# Mutating a nanobody against an FeS cluster biogenesis protein

The surface this nanobody covers runs from a helix, across several β-strands, and out to a loop. The helix offers both hydrophobic and acidic side chains, while the strands present a largely greasy patch with some polar groups and exposed backbone. The target is an FeS cluster biogenesis domain-containing protein from unclassified Elusimicrobiota, and the sequence may represent just one domain of it.

Target sequence: MEIKDAAVAKLKEILAEEKKGSCLRIFMQGGCCGATVAMDIAGKPEKEDIEIAKDGLKVYVHKDAAAQLVTATLDCDKAGGIIIKGMPKDGGCGCH

Starting nanobody: EVQLVESGGGLVQAGGSLRLSCVASGITIGDGLMAWYRQPPGNERDWVATIIRRYTFYADSVKGRFTVSRDNAKNTLYLQMNSLEPEDTATYYCWDRANNIWGQGTLVTVSS

Folding the sequences together gives this model.
Amino acid sequence: MEIKDAAVAKLKEILAEEKKGSCLRIFMQGGCCGATVAMDIAGKPEKEDIEIAKDGLKVYVHKDAAAQLVTATLDCDKAGGIIIKGMPKDGGCGCH
Amino acid sequence: EVQLVESGGGLVQAGGSLRLSCVASGITIGDGLMAWYRQPPGNERDWVATIIRRYTFYADSVKGRFTVSRDNAKNTLYLQMNSLEPEDTATYYCWDRANNIWGQGTLVTVSS
């Protein structure tokens, strides 16, 4: 997963308003047929998270979500929202 | 009893707009993390948008067209959908991270 400079700047702004040590976590949420990407602002990373660091920003992606996000890019649009680009589409219902 | 109830779905022509609502009951939606997802017919559920406090995150497929917001006085999460396209056809669900609950979904059909 790549993080564009505009997204780095915005994410730093978001995390600066959180308690010191807070981080963005990206993980998989849901059950058999509903597993999708989810986000949280957490006080610390989880054990199986993969750290993505850029320009002093650290984003943590659980290993299961990292498989979905290998081609993904975090960017920021002109309205100031964070955009996740390049996510591969998962197959149909998978129960595992 | 904690519930999320979506509404505002319907049939709309391509290029049209809809505003979805997700009303929470049994909890107060403060500045916590909430999200919208959608499930197109015959496909898996896809992430659409997330809001935490005033900050928003979007899937690339909806950037610039959809806006997530909330009104704490009404205990309601919104998704404003503009410039709708047929590929936006799906059942839309809201999700609350803190309680890990989903709404029942509201169907949006976009015709060409």

Residues are numbered sequentially along each chain, without an antibody numbering scheme. All structures and binding outcomes here are computational estimates, and none has been measured.

At the start, the nanobody's CDR2 reaches the target helix at I14, E17 and E18, and pairs with the strand at I82 and I84. CDR3 meets target Q29, A38 and D40, while CDR1 and the framework cover the area around target M39. Each mutant is made from the best design so far, called the template, and compared with it.

## R53S

Predicted binding is sharply reduced by R53S. In the template, this CDR2 arginine forms salt bridges with target E17 and E18 and hydrogen-bonds to the backbone of target I14. Serine keeps no steady contact, probably because it is too short to reach the acidic helix.

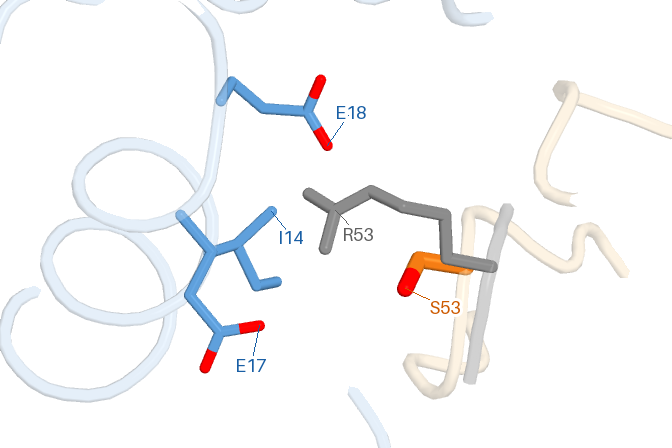
R53S beside target I14, E17 and E18, with the old side chain in gray, the new one in orange and target residues in blue. In every panel, a dashed line is a polar contact in that particular model; the text follows the consensus of the predictions, so the two can differ.

## R97H

R97H is also computed to be highly unfavorable. The CDR3 arginine lies against target D40 and forms a salt bridge with it. Histidine is shorter and mostly uncharged at neutral pH, so it is likely a poor substitute. The mutant cannot be placed reliably on the target, leaving its contacts unknown.

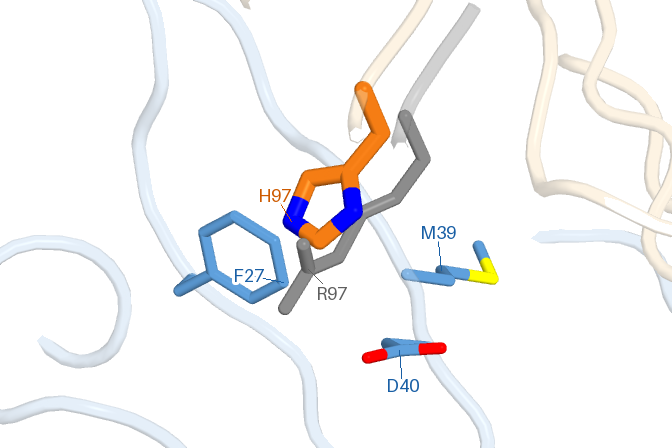
R97H with target F27, M39 and D40.

## W95T

With W95T, the modelled interaction gets much weaker. The tryptophan, also in CDR3, rests its broad ring on target Q29 and A38. Threonine could cover little of that surface, which may explain the loss, though the prediction settles on no trustworthy binding arrangement.

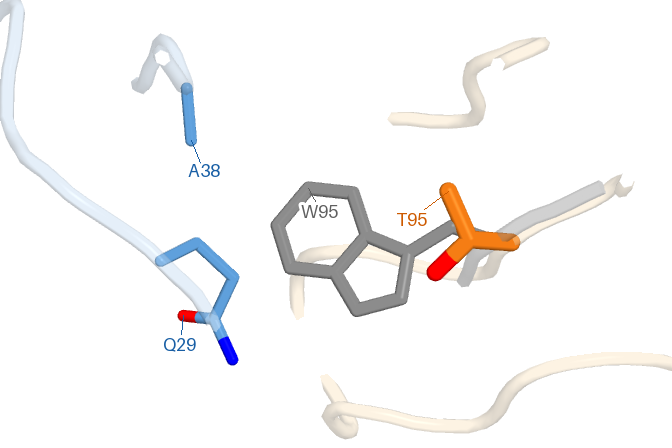
W95T, laid onto the earlier design's pose, with target Q29 and A38.

## R53M

The R53M mutant is predicted to bind far worse. Methionine has much of arginine's length, but cannot replace its salt bridges to target E17 and E18 or its hydrogen bond to the I14 backbone. No dependable pose emerges. Together with serine, this suggests that the position needs both enough reach and a polar tip.

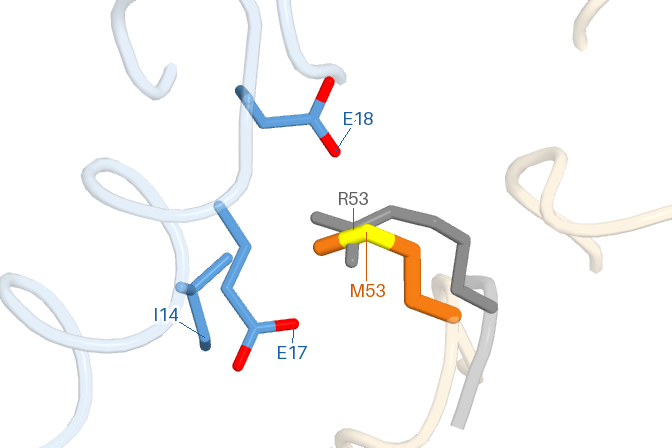
R53M next to target I14, E17 and E18.

## A59F

A59F reduces predicted binding. The CDR2 alanine only grazes target I83 and I84. Phenylalanine reaches target M87, but the neighboring binder Y58 loses its contact with target I83. The bulky ring may disturb the fit along the strand more than its new contact is worth.

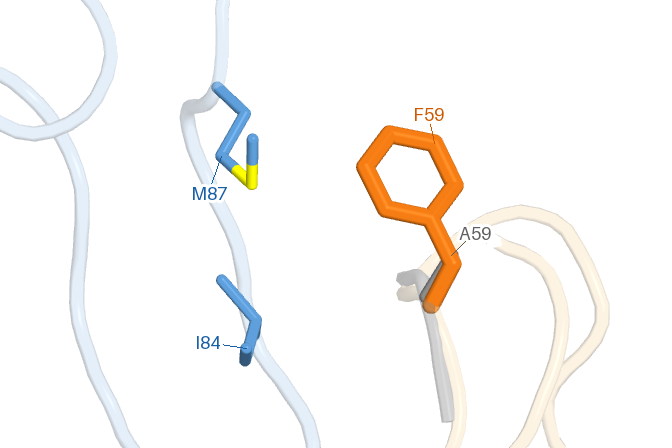
A59F with target I84 and M87.

## R97N

The modelled interaction weakens with R97N. Asparagine still reaches target D40, but a neutral hydrogen bond replaces arginine's salt bridge and packing. Binder Y58 also comes away from target I83. Both substitutions at position 97 are consistent with a preference for a long, positively charged side chain opposite the aspartate.

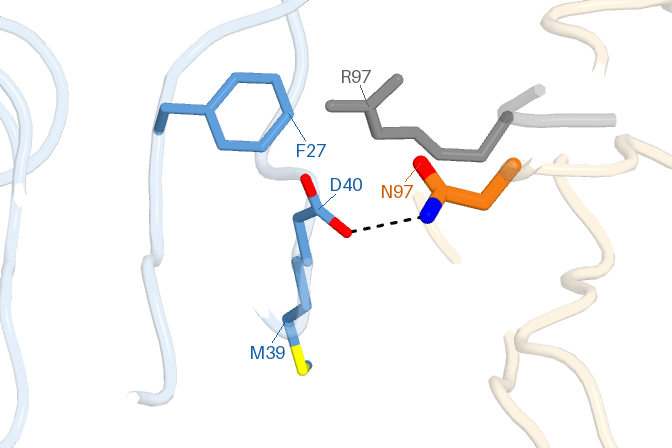
R97N alongside target F27, M39 and D40.

## T56L

Predicted binding improves with T56L, and this mutant becomes the template. Position 56 in CDR2 makes a backbone-to-backbone hydrogen bond with target I82, both as threonine and as leucine. Elsewhere, binder E44 moves near target D90, a like-charge pairing that would not be expected to help. The contacts do not explain the gain.

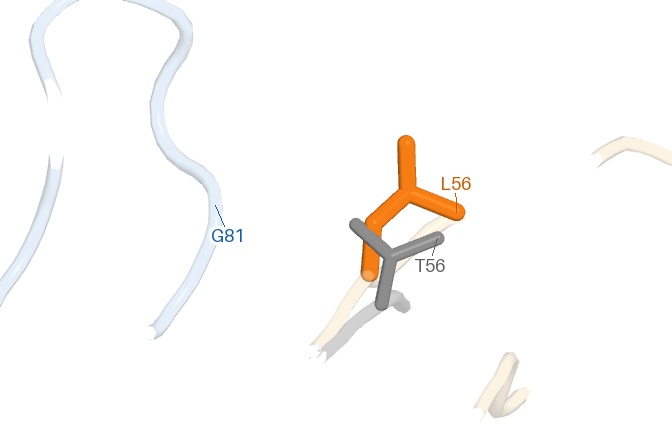
T56L near target G81.

## F57D

F57D, made on the new template, is computed to be strongly unfavorable. The CDR2 phenylalanine nestles among target L11, I14, M39 and I82, a hydrophobic cluster joining helix and strands. Aspartate would remove the ring and put a charge in greasy surroundings, where shedding its water is costly. That is the likely cause, although the mutant's placement is too uncertain to inspect.

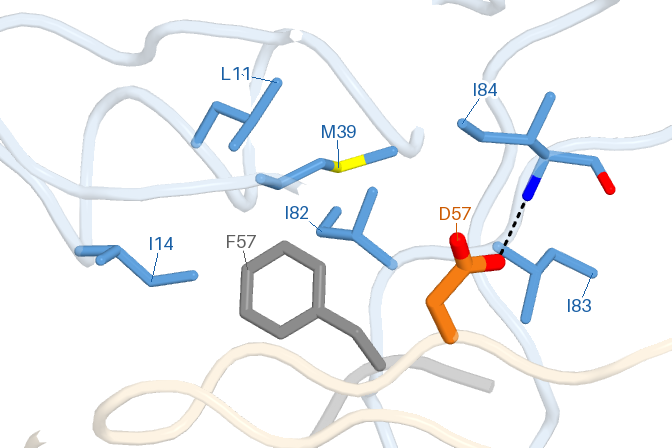
F57D among target L11, I14, M39, I82, I83 and I84.

## Y58L

The Y58L mutant is predicted to bind better, so it is carried forward alongside T56L. Like tyrosine, leucine lies against target I83, while its backbone hydrogen-bonds to the backbones of target I82 and I84. An aliphatic side chain may fit the isoleucine more comfortably, but the contacts are unchanged and cannot confirm that.

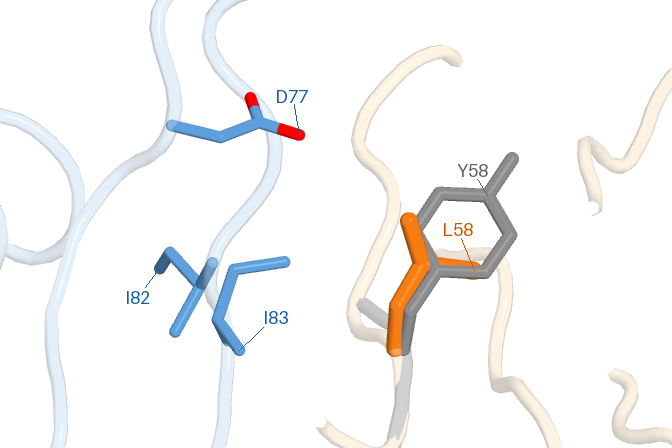
Y58L with target D77, I82 and I83.

## L33S

With L33S, the modelled interaction gets stronger, and the mutation joins the template. The CDR1 leucine sits against target D40. Serine keeps that contact and adds a hydrogen bond to the backbone of target M39, so a small polar group seems well suited to this spot.

The pose shifts as well, bringing the framework against the target's loop. Binder Q39 hydrogen-bonds to the backbone of target G91, binder E44 touches target K89, and binder R45 makes a backbone-to-backbone hydrogen bond with target D90. In exchange, binder R45 and W47 lose backbone hydrogen bonds to target T36, and binder R53 loses its bond to the target I14 backbone. The gain may owe as much to this rearrangement as to serine's own hydrogen bond.

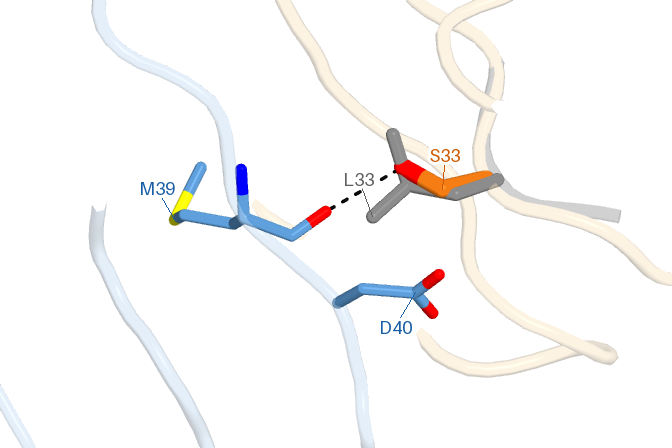
L33S with target M39 and D40, the old binder laid onto the new pose.

## W95D

W95D is predicted to bind worse than the updated template. Here tryptophan covers target Q29, T36 and A38, and aspartate trades that coverage for a hydrogen bond to Q29. The framework's new contacts with target K89, D90 and G91 disappear, and binder K63 approaches the similarly charged target K85. As with threonine, a small polar side chain appears unable to stand in for the ring.

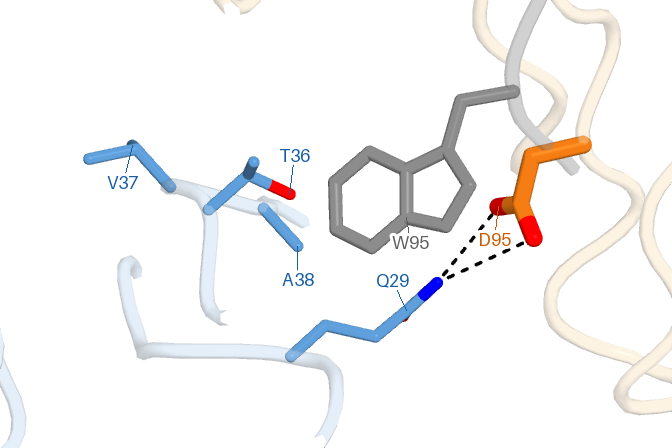
W95D with target Q29, T36, V37 and A38.

## L56V

L56V leaves predicted binding essentially unchanged, and the template keeps leucine. The backbone hydrogen bond with target I82 persists. Valine has nearly the shape of the original threonine yet does about as well as leucine, which hints that nonpolar character matters more here than size, though the two comparisons use different templates.

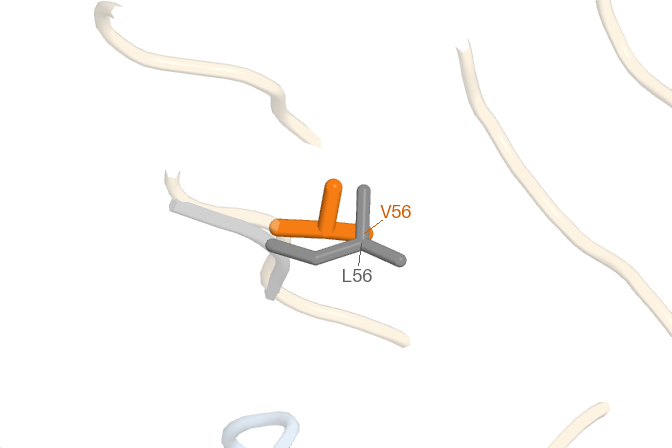
L56V, with no target residue close enough to be drawn.

## L58V

L58V is computed to be about neutral and is not adopted. Valine preserves the backbone pairing with target I82 and I84 and still touches target I83. A modest aliphatic side chain seems to be enough at this position.

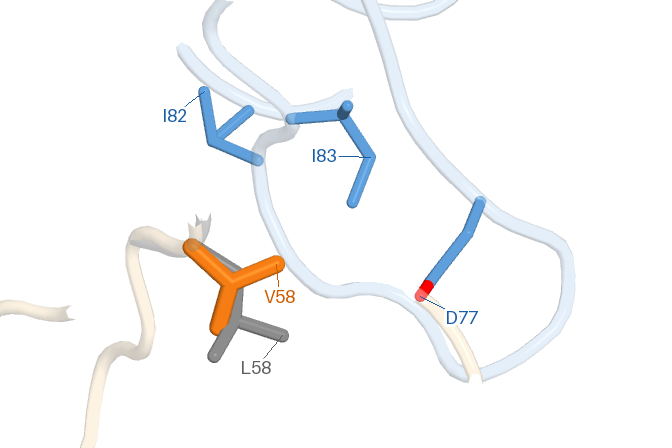
L58V beside target D77, I82 and I83.

## Y55D

Predicted binding falls steeply with Y55D. This CDR2 tyrosine lies against target I14, E18 and I41 and hydrogen-bonds to E17 and E18. Aspartate still touches I14 and finds a salt bridge with target K10, but it places a negative charge near E17.

The pose shifts, and binder R53 gains a salt bridge with target E17 while binder F57 reaches target L11. However, binder S33, Q39 and E44 lose contacts with target D40, G91 and K89, respectively, and binder K63 nears target K85. Charge repulsion and the missing ring probably outweigh the new salt bridges.

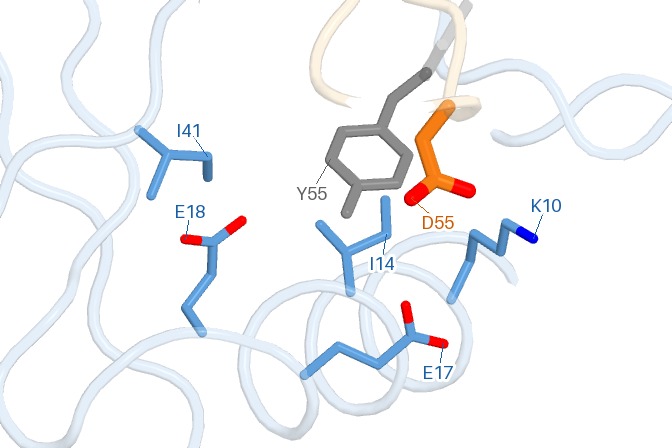
Y55D with target K10, I14, E17, E18 and I41.

## R54Y

The modelled interaction holds about steady with R54Y, so arginine stays. Its salt bridge from CDR2 to target E17 becomes a tyrosine hydrogen bond to the same glutamate. A neutral donor with enough reach appears to serve as well as a charge.

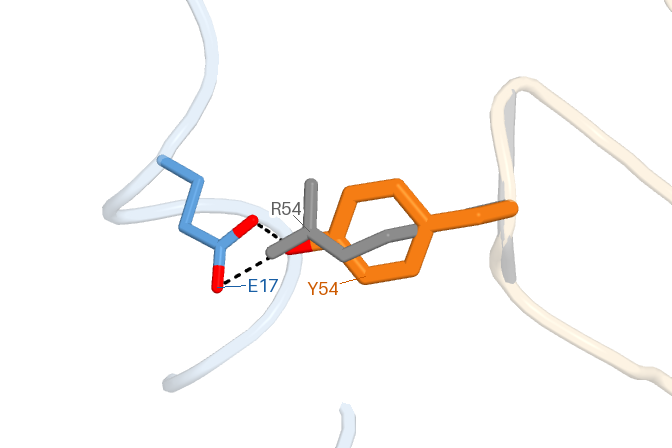
R54Y and target E17.

## R53N

R53N makes little difference to predicted binding, and the template is retained. In this pose, arginine's contact is a salt bridge with target E18. Asparagine replaces it with a hydrogen bond, and binder F57 gains contact with target L11.

Asparagine may succeed where serine and methionine did not because it can both reach a glutamate and donate a hydrogen bond. But those mutations were made in the starting design, where R53 also engaged target E17 and I14, so the position may simply matter less now.

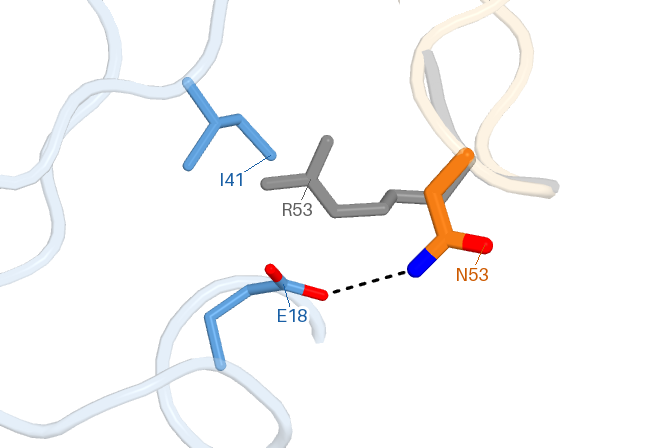
R53N with target E18 and I41.

## The final design

The best design overall combines L33S, T56L and Y58L. It is predicted to bind far better than the starting nanobody, and its interface is modelled with confidence.

Final nanobody: EVQLVESGGGLVQAGGSLRLSCVASGITIGDGSMAWYRQPPGNERDWVATIIRRYLFLADSVKGRFTVSRDNAKNTLYLQMNSLEPEDTATYYCWDRANNIWGQGTLVTVSS

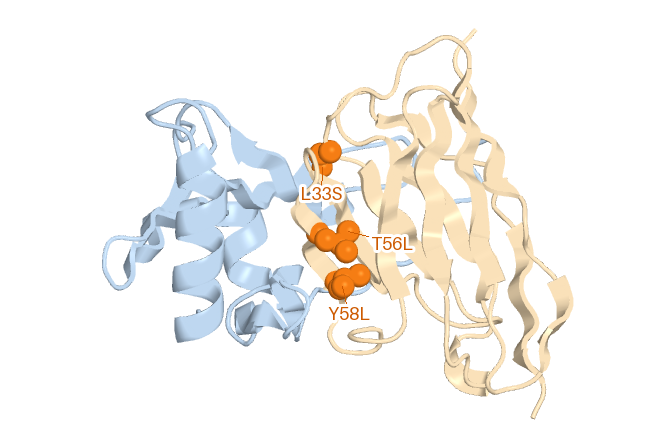
The final complex, with the target in pale blue, the binder in pale orange and the side chains that differ from the start as orange spheres.

## What this target wants from a binder

The predictions favor large aromatic side chains at the main packing sites: binder F57 in the hydrophobic patch around target M39 and I82, Y55 against the helix, and W95 over target Q29, T36 and A38. Binder W47 also covers target M39, I84 and M87, but was never varied.

Opposite the target's acidic residues, they favor positive charges or hydrogen-bond donors. Arginine is the best option tried at binder position 97, facing target D40. In the final pose, positions 53 and 54 each tolerate a neutral donor that reaches target E18 or E17.

Along the target's I82–I84 strand, the models favor backbone pairing, with leucine or valine at binder positions 56 and 58. At position 33 they prefer serine to leucine, in a pose that lets the framework meet the target's K89–G92 loop.

The changes to avoid, by these predictions, are aspartate at binder positions 55 and 57, small polar residues at 95, histidine or asparagine at 97, a bulky ring at 59, and side chains at 53 that cannot make a polar contact with the acidic helix.